User: The target is a DUF3368 domain-containing protein from candidate division MSBL1.

Target sequence: MKDSRTFIDASTIIALASIGELNFLKKIFEEINITPHVRSEILVENYPETNRISEAIGEWMKVIEINENNLKKYEKHGLGKGESSIIDIARKDDRLVLDDPVARNVAKVNGLNFTGLIGLIVEASHAGLISSERGKKILDKLSSSDFRMTSELYNWAIKRL

Starting minibinder sequence: SLLERFIEVADLSEEPSSLSELLEKAEQYISDGAAVIREHLEENGSISDSEEFDIAEMAQDASSLLERQARRLAQ

The two are predicted to dock like this:
């Protein structure tokens, strides 16, 4: 996983920070990339792990500069600047973690590689990076949070751990 | 892939301008998605565990998009 760039959307980082599980990203990726717009989004409000986000930026969360002029073409999809900046800068061999449905559809149309947070947790368990018990704990916390997850998706993820 | 076939039939990327248009898009998505699943089953006889997960994620994404658009249009 260390040989490719991984870009993480703000909603994924916020979801994990809100349940006290930000370290999950560090454990599975060792280093992630964000854009200036994603940085701005994750620093807006206090989360249980807000201080850990600030410490991570510049250490294992690298900020990748973007061209603001390129973002206008994404306005027709209703994408936020965080998602737009990730999709604009991404290459086909980059890994994207996206949970917004519009962003995921635009990424698919552009042939970009992506996964959602739920799929990422299942993948990490299969790779032995976390135990199935640890994966279940993260999924349970997400199911009790503002993170959108249907019972069907939760049940499928639990069964695949 | 099954996901690529769903992308080809799903057009949820542009915002509908009315609740009537939203309903039409939702009805078309359900019809086209059912047809894609039916064709896959006829060709392959089953759906793999990974394909079932993909379908569950796409259904959740579609539900989220439709709900978001319905709330926007109701304002």
């Amino acid at each position: 996983m260390k040989d490719s760039r991984t870009f993480i959307d703000a909603s994924t980082i916020i979801a994990l920070a809100s349940i006290g599980e930000l370290n999950f990203l560090k454990k599975i990726f060792e280093e992630i990339n964000i854009t200036p717009h994603v940085r701005s989004e994750i620093l807006v409000e206090n989360y249980p792990e807000t201080n850990r986000i600030s410490e991570a930026i510049g250490e294992w969360m690298k900020v990748i500069e973007i061209n603001e002029n390129n973002l206008k073409k994404y306005e027709k999809h209703g994408l936020g600047k965080g998602e737009s900046s990730i999709i604009d800068i991404a290459r086909k061999d980059d890994r994207l973690v996206l949970d917004d449905p519009v962003a995921r559809n635009v990424a698919k149309v552009n042939g970009l590689n992506f996964t959602g947070l739920i799929g990422l947790i299942v993948e990490a368990s299969h790779a032995g990076l976390i135990s199935s018990e640890r994966g279940k704990k993260i999924l349970d916390k997400l199911s009790s949070s503002d993170f959108r997850m249907t019972s069907e998706l939760y049940n499928w993820a639990i069964k695949r751990l | 892939s099954l996901l690529e076939r769903f992308i080809e039939v799903a057009d949820l990327s542009e915002e509908p301008s009315s609740l009537s248009e939203l309903l039409e898009k939702a009805e078309q998505y359900i019809s086209d998605g059912a047809a894609v699943i039916r064709e896959h089953l006829e060709e392959n006889g089953s759906i793999s565990d990974s394909e079932e997960f993909d379908i569950a994620e796409m259904a959740q994404d579609a539900s989220s998009l439709l709900e978001r658009q319905a709330r926007r249009l109701a304002q």

Reply: All structures and effects here are computed, not measured, with each effect drawn from a comparison of predicted interfaces.

User: What does E52R do to the binder?

Reply: E52R is predicted to bind far better and becomes the baseline. The starting design has no reliable placement on the target, whereas the mutant docks with Arg52, in its third helix, against the target's Trp156. Arginine's flat, positive end suits an aromatic ring better than glutamate's negative one, which may explain the gain.

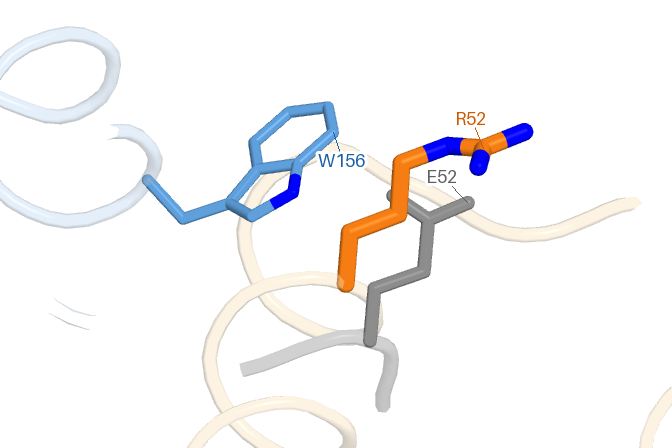
E52R beside the target's Trp156, with the old side chain in gray, the new one in orange and the target in blue. Each close-up shows one of several predicted models, with close polar atoms joined by dashes; the text goes by what most predictions agree on, which may be fewer bonds.

User: What about E4M with R52Y?

Reply: Predicted affinity decreases, so the baseline stays. In the binder's first helix, Glu4 forms a salt bridge with the target's Lys108, while Met4 finds no lasting partner. Tyr52 still lies against Trp156 and adds a hydrogen bond to the target's Glu152. Other contacts appear too, but binder Ile7 loses target Asn105 and Phe114, and binder Phe53 loses target Ala157. The losses may outweigh the gains, though neither substitution can be blamed alone.

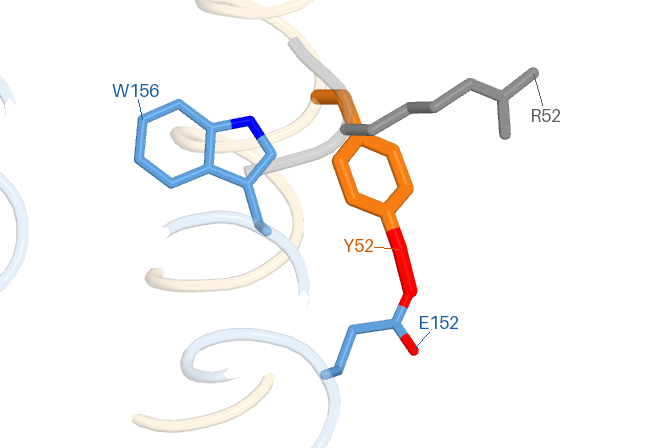
R52Y with the target's Glu152 and Trp156.

User: How does F53Q fare?

Reply: It is predicted to weaken binding greatly. Phe53, in the third helix, sits among the target's Ile118, Gly119, Leu153, Trp156, Ala157 and Arg160. With glutamine there, the binder has no dependable docking position. A polar amide is probably a poor replacement for a ring in this largely hydrophobic pocket.

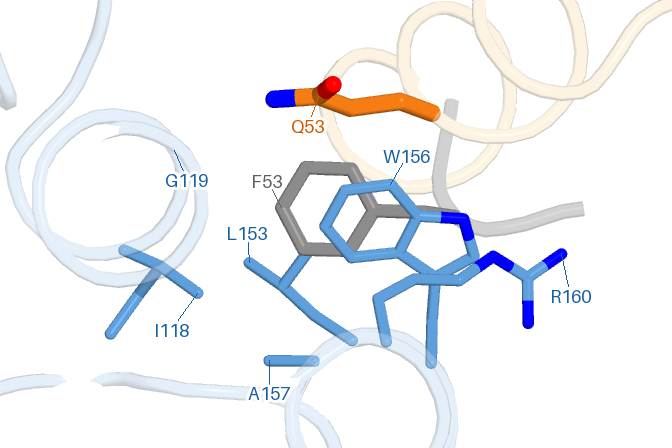
F53Q with the target's Ile118, Gly119, Leu153, Trp156, Ala157 and Arg160.

User: And E57N?

Reply: This mutant scores far below the baseline. One helical turn beyond Phe53, the binder's Glu57 makes a salt bridge with target Arg104 and rests against Leu153. Asparagine is shorter and uncharged, so it presumably gives up that pairing, and the binder's placement becomes uncertain.

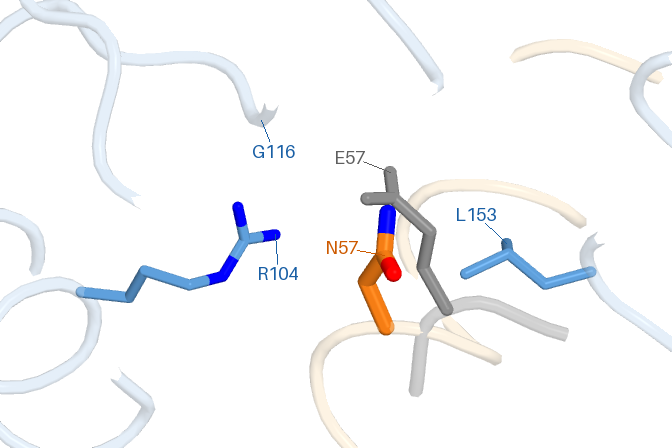
E57N with the target's Arg104, Gly116 and Leu153.

User: What happens with E4K and E57D together?

Reply: Predicted affinity decreases sharply, and no clear binding arrangement remains. Both original glutamates form salt bridges, Glu4 with the target's Lys108 and Glu57 with its Arg104. Lys4 would face a like charge, while Asp57 keeps its charge but has less reach. Either or both could be responsible.

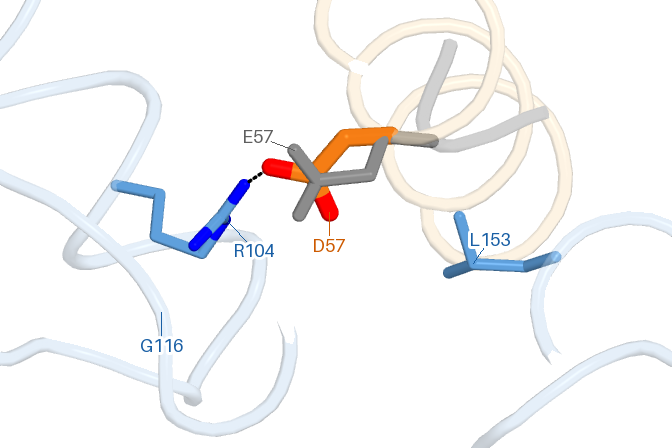
E57D with the target's Arg104, Gly116 and Leu153.

User: What about Q60D with S64D?

Reply: The pair is predicted to be very harmful. In the third helix, Gln60 lies along the target's Arg148, Met149 and Thr150, hydrogen bonding to the backbone of Arg148 and Thr150, and Ser64 touches Arg148. The mutant cannot be placed reliably. Aspartate lacks glutamine's length and its hydrogen bond donor, a plausible cause, although S64D may contribute.

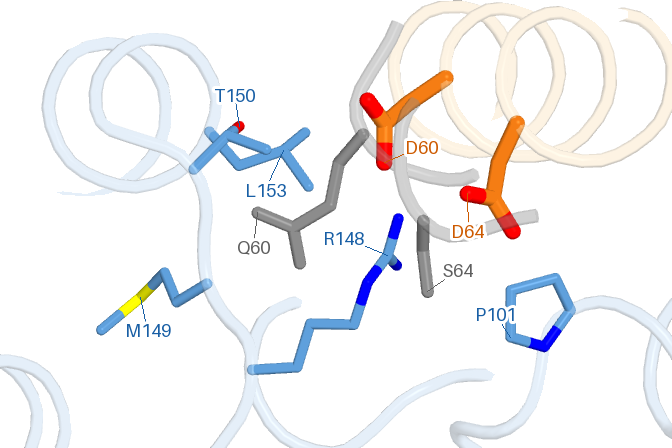
Q60D and S64D with the target's Pro101, Arg148, Met149, Thr150 and Leu153.

User: How does F53L compare?

Reply: It is predicted to bind far worse than the baseline. As with glutamine, Phe53's contacts in the target pocket around Ile118 and Trp156 give way to an uncertain placement. Since leucine is hydrophobic too, the pocket seems to need the size or flat shape of the ring.

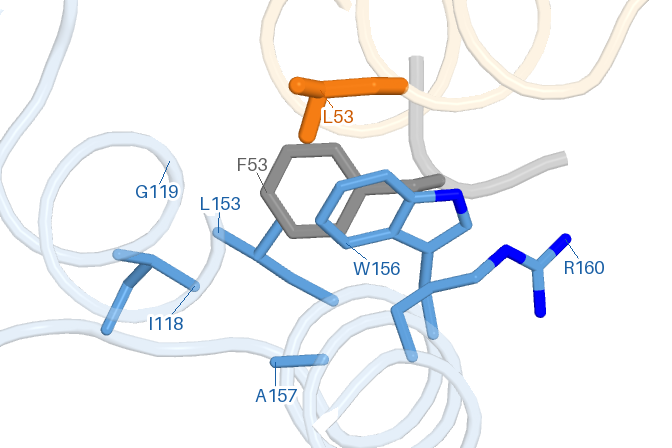
F53L with the target's Ile118, Gly119, Leu153, Trp156, Ala157 and Arg160.

User: What does A56D do?

Reply: A56D is predicted to weaken binding severely. Ala56, on the third helix, fits against the target's Glu152 and Leu153. Aspartate would put a larger, negative group beside an acid and a hydrophobic side chain, which may be why the mutant has no settled position.

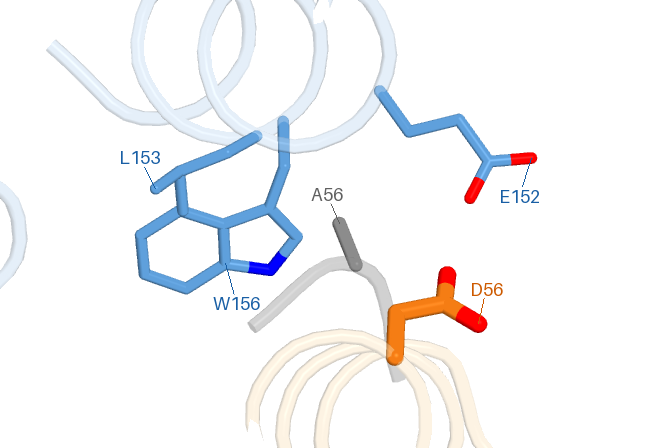
A56D with the target's Glu152, Leu153 and Trp156.

User: And D61W?

Reply: Predicted affinity decreases greatly. The binder's Asp61, also in the third helix, touches target Pro101 and joins Glu57 in pairing with Arg104. With tryptophan, no convincing complex emerges. It removes the charge and adds considerable bulk, and either could be the problem.

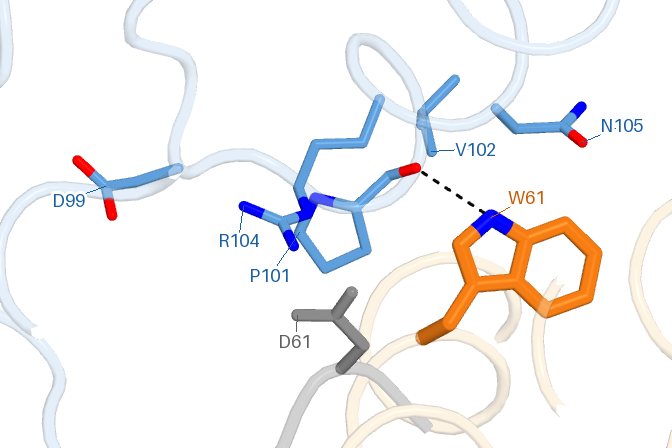
D61W with the target's Asp99, Pro101, Val102, Arg104 and Asn105.

User: What is the effect of D49F?

Reply: It scores far below the baseline, which still carries only E52R. Asp49, early in the third helix, rests on the target's Trp156. Phenylalanine might seem a natural partner for that ring, yet the mutant's docking is unreliable. The contacts do not explain so large a loss.

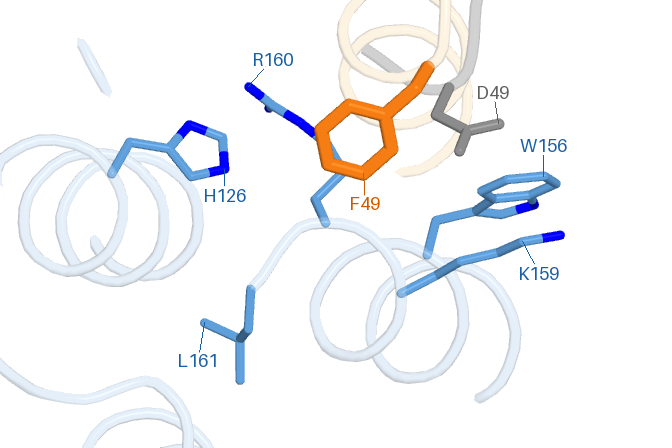
D49F laid onto the earlier design's pose, with the target's His126, Trp156, Lys159, Arg160 and Leu161.

User: What about I7F with L12F?

Reply: This mutant is predicted to bind better, and both substitutions join the baseline. In the first helix, Phe7 keeps isoleucine's contacts with the target's Arg104, Asn105, Lys108 and Phe114. In the following loop, Phe12 keeps target Pro101 and Asn105 and also reaches Val102. Binder residues 7, 10 and 12 gain backbone hydrogen bonds to Asn105, though Glu4 loses its salt bridge. The larger rings may seat this segment more snugly, but their separate effects are unknown.

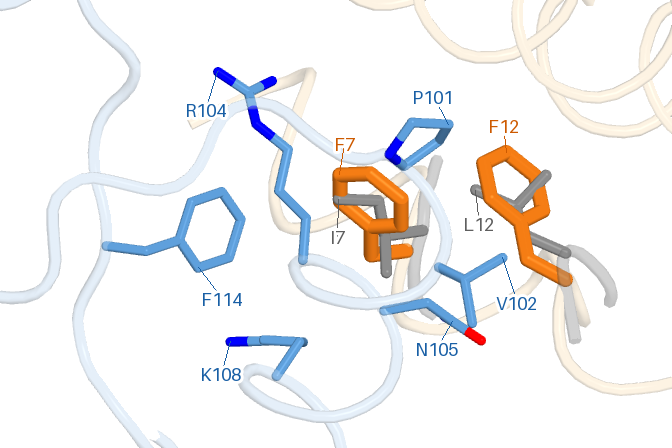
I7F and L12F with the target's Pro101, Val102, Arg104, Asn105, Lys108 and Phe114.

User: How does A10N fare?

Reply: It is predicted to be harmful and is not kept. This binder loop position makes a backbone hydrogen bond to the target's Asn105 with either side chain, and binder Ser13 even gains a hydrogen bond to target His77. The contacts offer no clear reason for the decline.

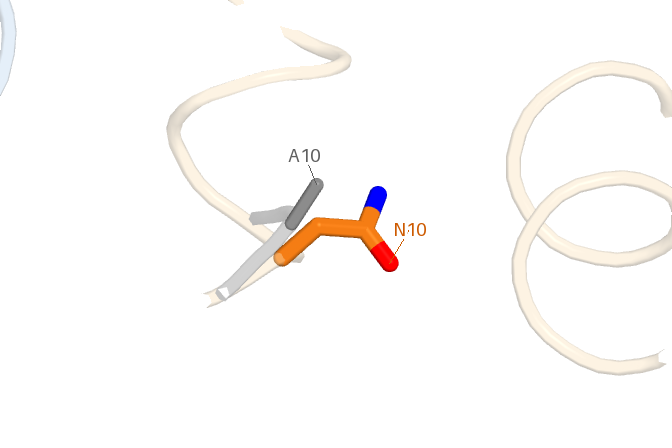
A10N, with no target residue close enough to be drawn.

User: And A10W with S64T?

Reply: Predicted affinity increases, so both are carried forward. Thr64 keeps serine's contact with the target's Arg148 and adds Pro101, perhaps through its extra methyl group. Trp10 only grazes target Asn105, where alanine makes a backbone hydrogen bond. Elsewhere in the binder, Glu57 settles against Arg104, Phe7 loses its hydrogen bond to Asn105, and Glu8 loses its salt bridge to Lys108. With such mixed changes, neither substitution can take the credit alone.

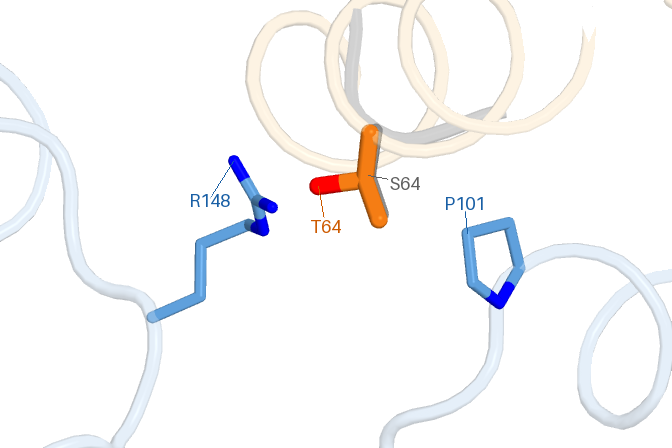
S64T with the target's Pro101 and Arg148.

User: What does A62L do?

Reply: A62L is predicted to strengthen binding and enters the baseline. Neither alanine nor leucine at this third-helix position keeps in touch with the target, although binder Glu57 gains a contact with target Leu153. Leucine may improve the binder's own packing and so adjust the helix, but that is an inference.

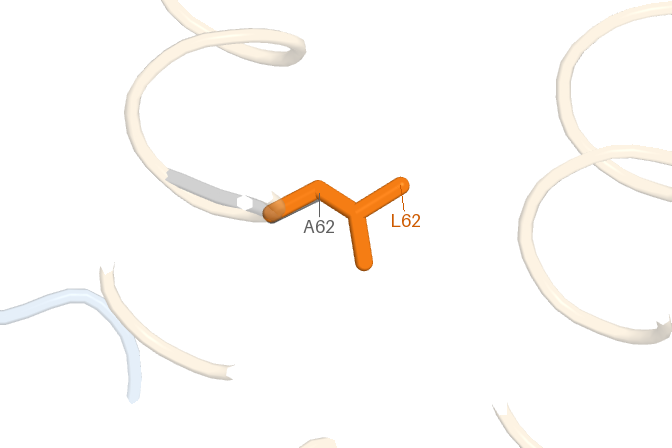
A62L, with no target residue near enough to be shown.

User: What happens with F12N and T64E?

Reply: Together they are predicted to bind much worse. Phe12 covers the target's Pro101, Val102 and Asn105, whereas Asn12 only brushes the latter two and loses the backbone hydrogen bond. Glu64 replaces threonine's hydrogen bond to target Arg148 with a salt bridge, but sits near the target's negative Asp100. Binder Leu3, Ser13 and Glu57 also lose contacts. Lost packing and charge repulsion could both contribute.

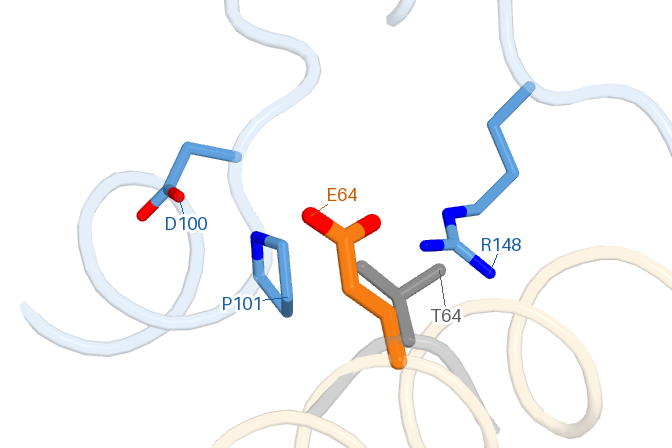
T64E with the target's Asp100, Pro101 and Arg148.

User: How about D61G?

Reply: It scores far below the baseline. Asp61's salt bridge to the target's Arg104 disappears, Gly61 only skims Pro101, Val102 and Asn105, and the binder docks differently. Glycine can also destabilize a helix. Since both a tiny and a bulky replacement fare badly, loss of the acid is the simplest shared explanation.

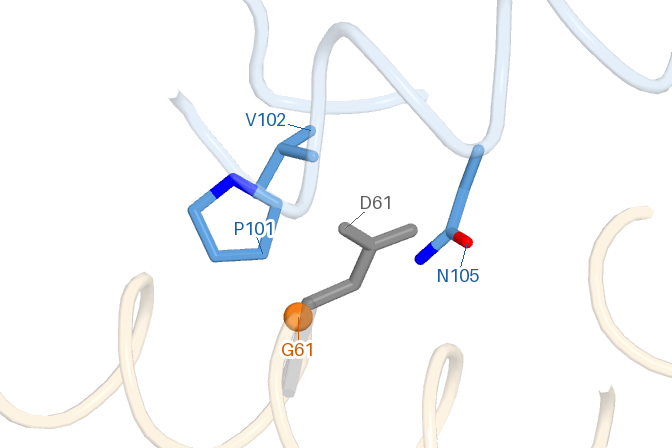
D61G with the target's Pro101, Val102 and Asn105, the old binder laid onto the new pose.

User: And F12Q with Q60D?

Reply: This pair is predicted to be very harmful, leaving no trustworthy placement. It removes both the ring that lies over the target's Pro101 and Val102 and the amide that bonds to the backbone of Arg148 and Thr150. Both mutants containing Q60D fare poorly, as do both that replace Phe12, but none isolates either change.

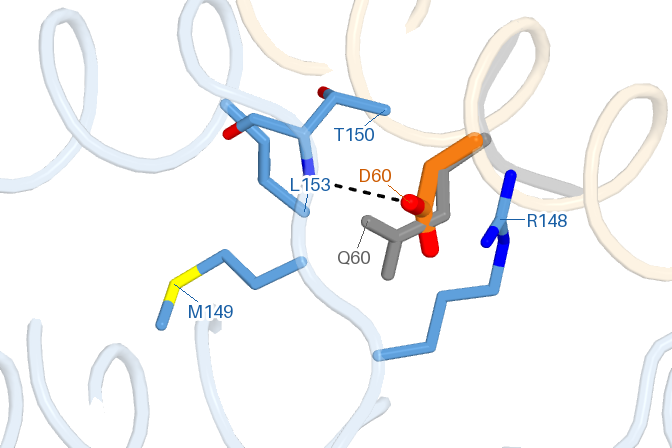
Q60D with the target's Arg148, Met149, Thr150 and Leu153.

User: Which design comes out best overall?

Reply: The one carrying I7F, A10W, L12F, E52R, A62L and S64T. It is predicted to bind far better than the start, with a confidently modelled interface.

Its sequence is: SLLERFFEVWDFSEEPSSLSELLEKAEQYISDGAAVIREHLEENGSISDSERFDIAEMAQDLSTLLERQARRLAQ

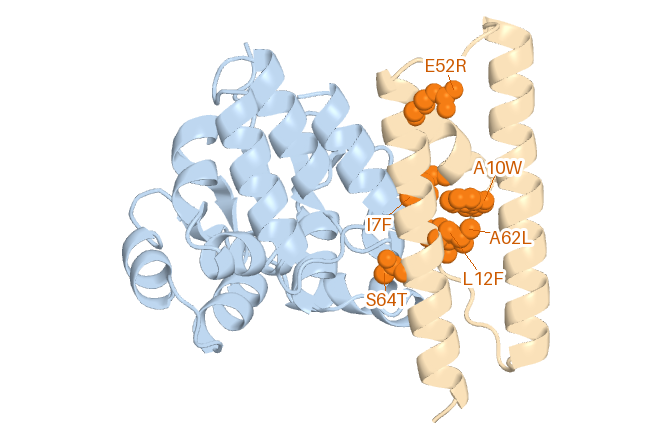
The final complex, with the target in pale blue, the binder in pale orange and side chains that differ from the start as orange spheres.

User: What does this target want from a binder?

Reply: The predictions favor an interface carried by the binder's third helix. It presents Phe53 to the target's hydrophobic pocket, Arg52 and Asp49 to Trp156, and a small Ala56 to Glu152 and Leu153. The acids Glu57 and Asp61 pair with the target's Arg104, while Gln60 hydrogen bonds to the backbone of Arg148 and Thr150, and a compact, neutral Thr64 meets Pro101 and Arg148. Binder Glu67 and Arg68 add salt bridges to target Arg148 and Asp100, though no mutant probes them.

The first helix and its loop form a second patch, where the predictions favor aromatic Phe7 and Phe12 together around the target's Asn105. Trp10 is favored in combination with Thr64, and Leu62 appears to help indirectly.

The changes to avoid are replacing the ring at binder position 53, removing the acids at 57 or 61, and placing aspartate at 56, phenylalanine at 49 or asparagine at 10. Polar residues at 12 and acids at 60 or 64 also look unfavorable, though that evidence comes only from paired substitutions.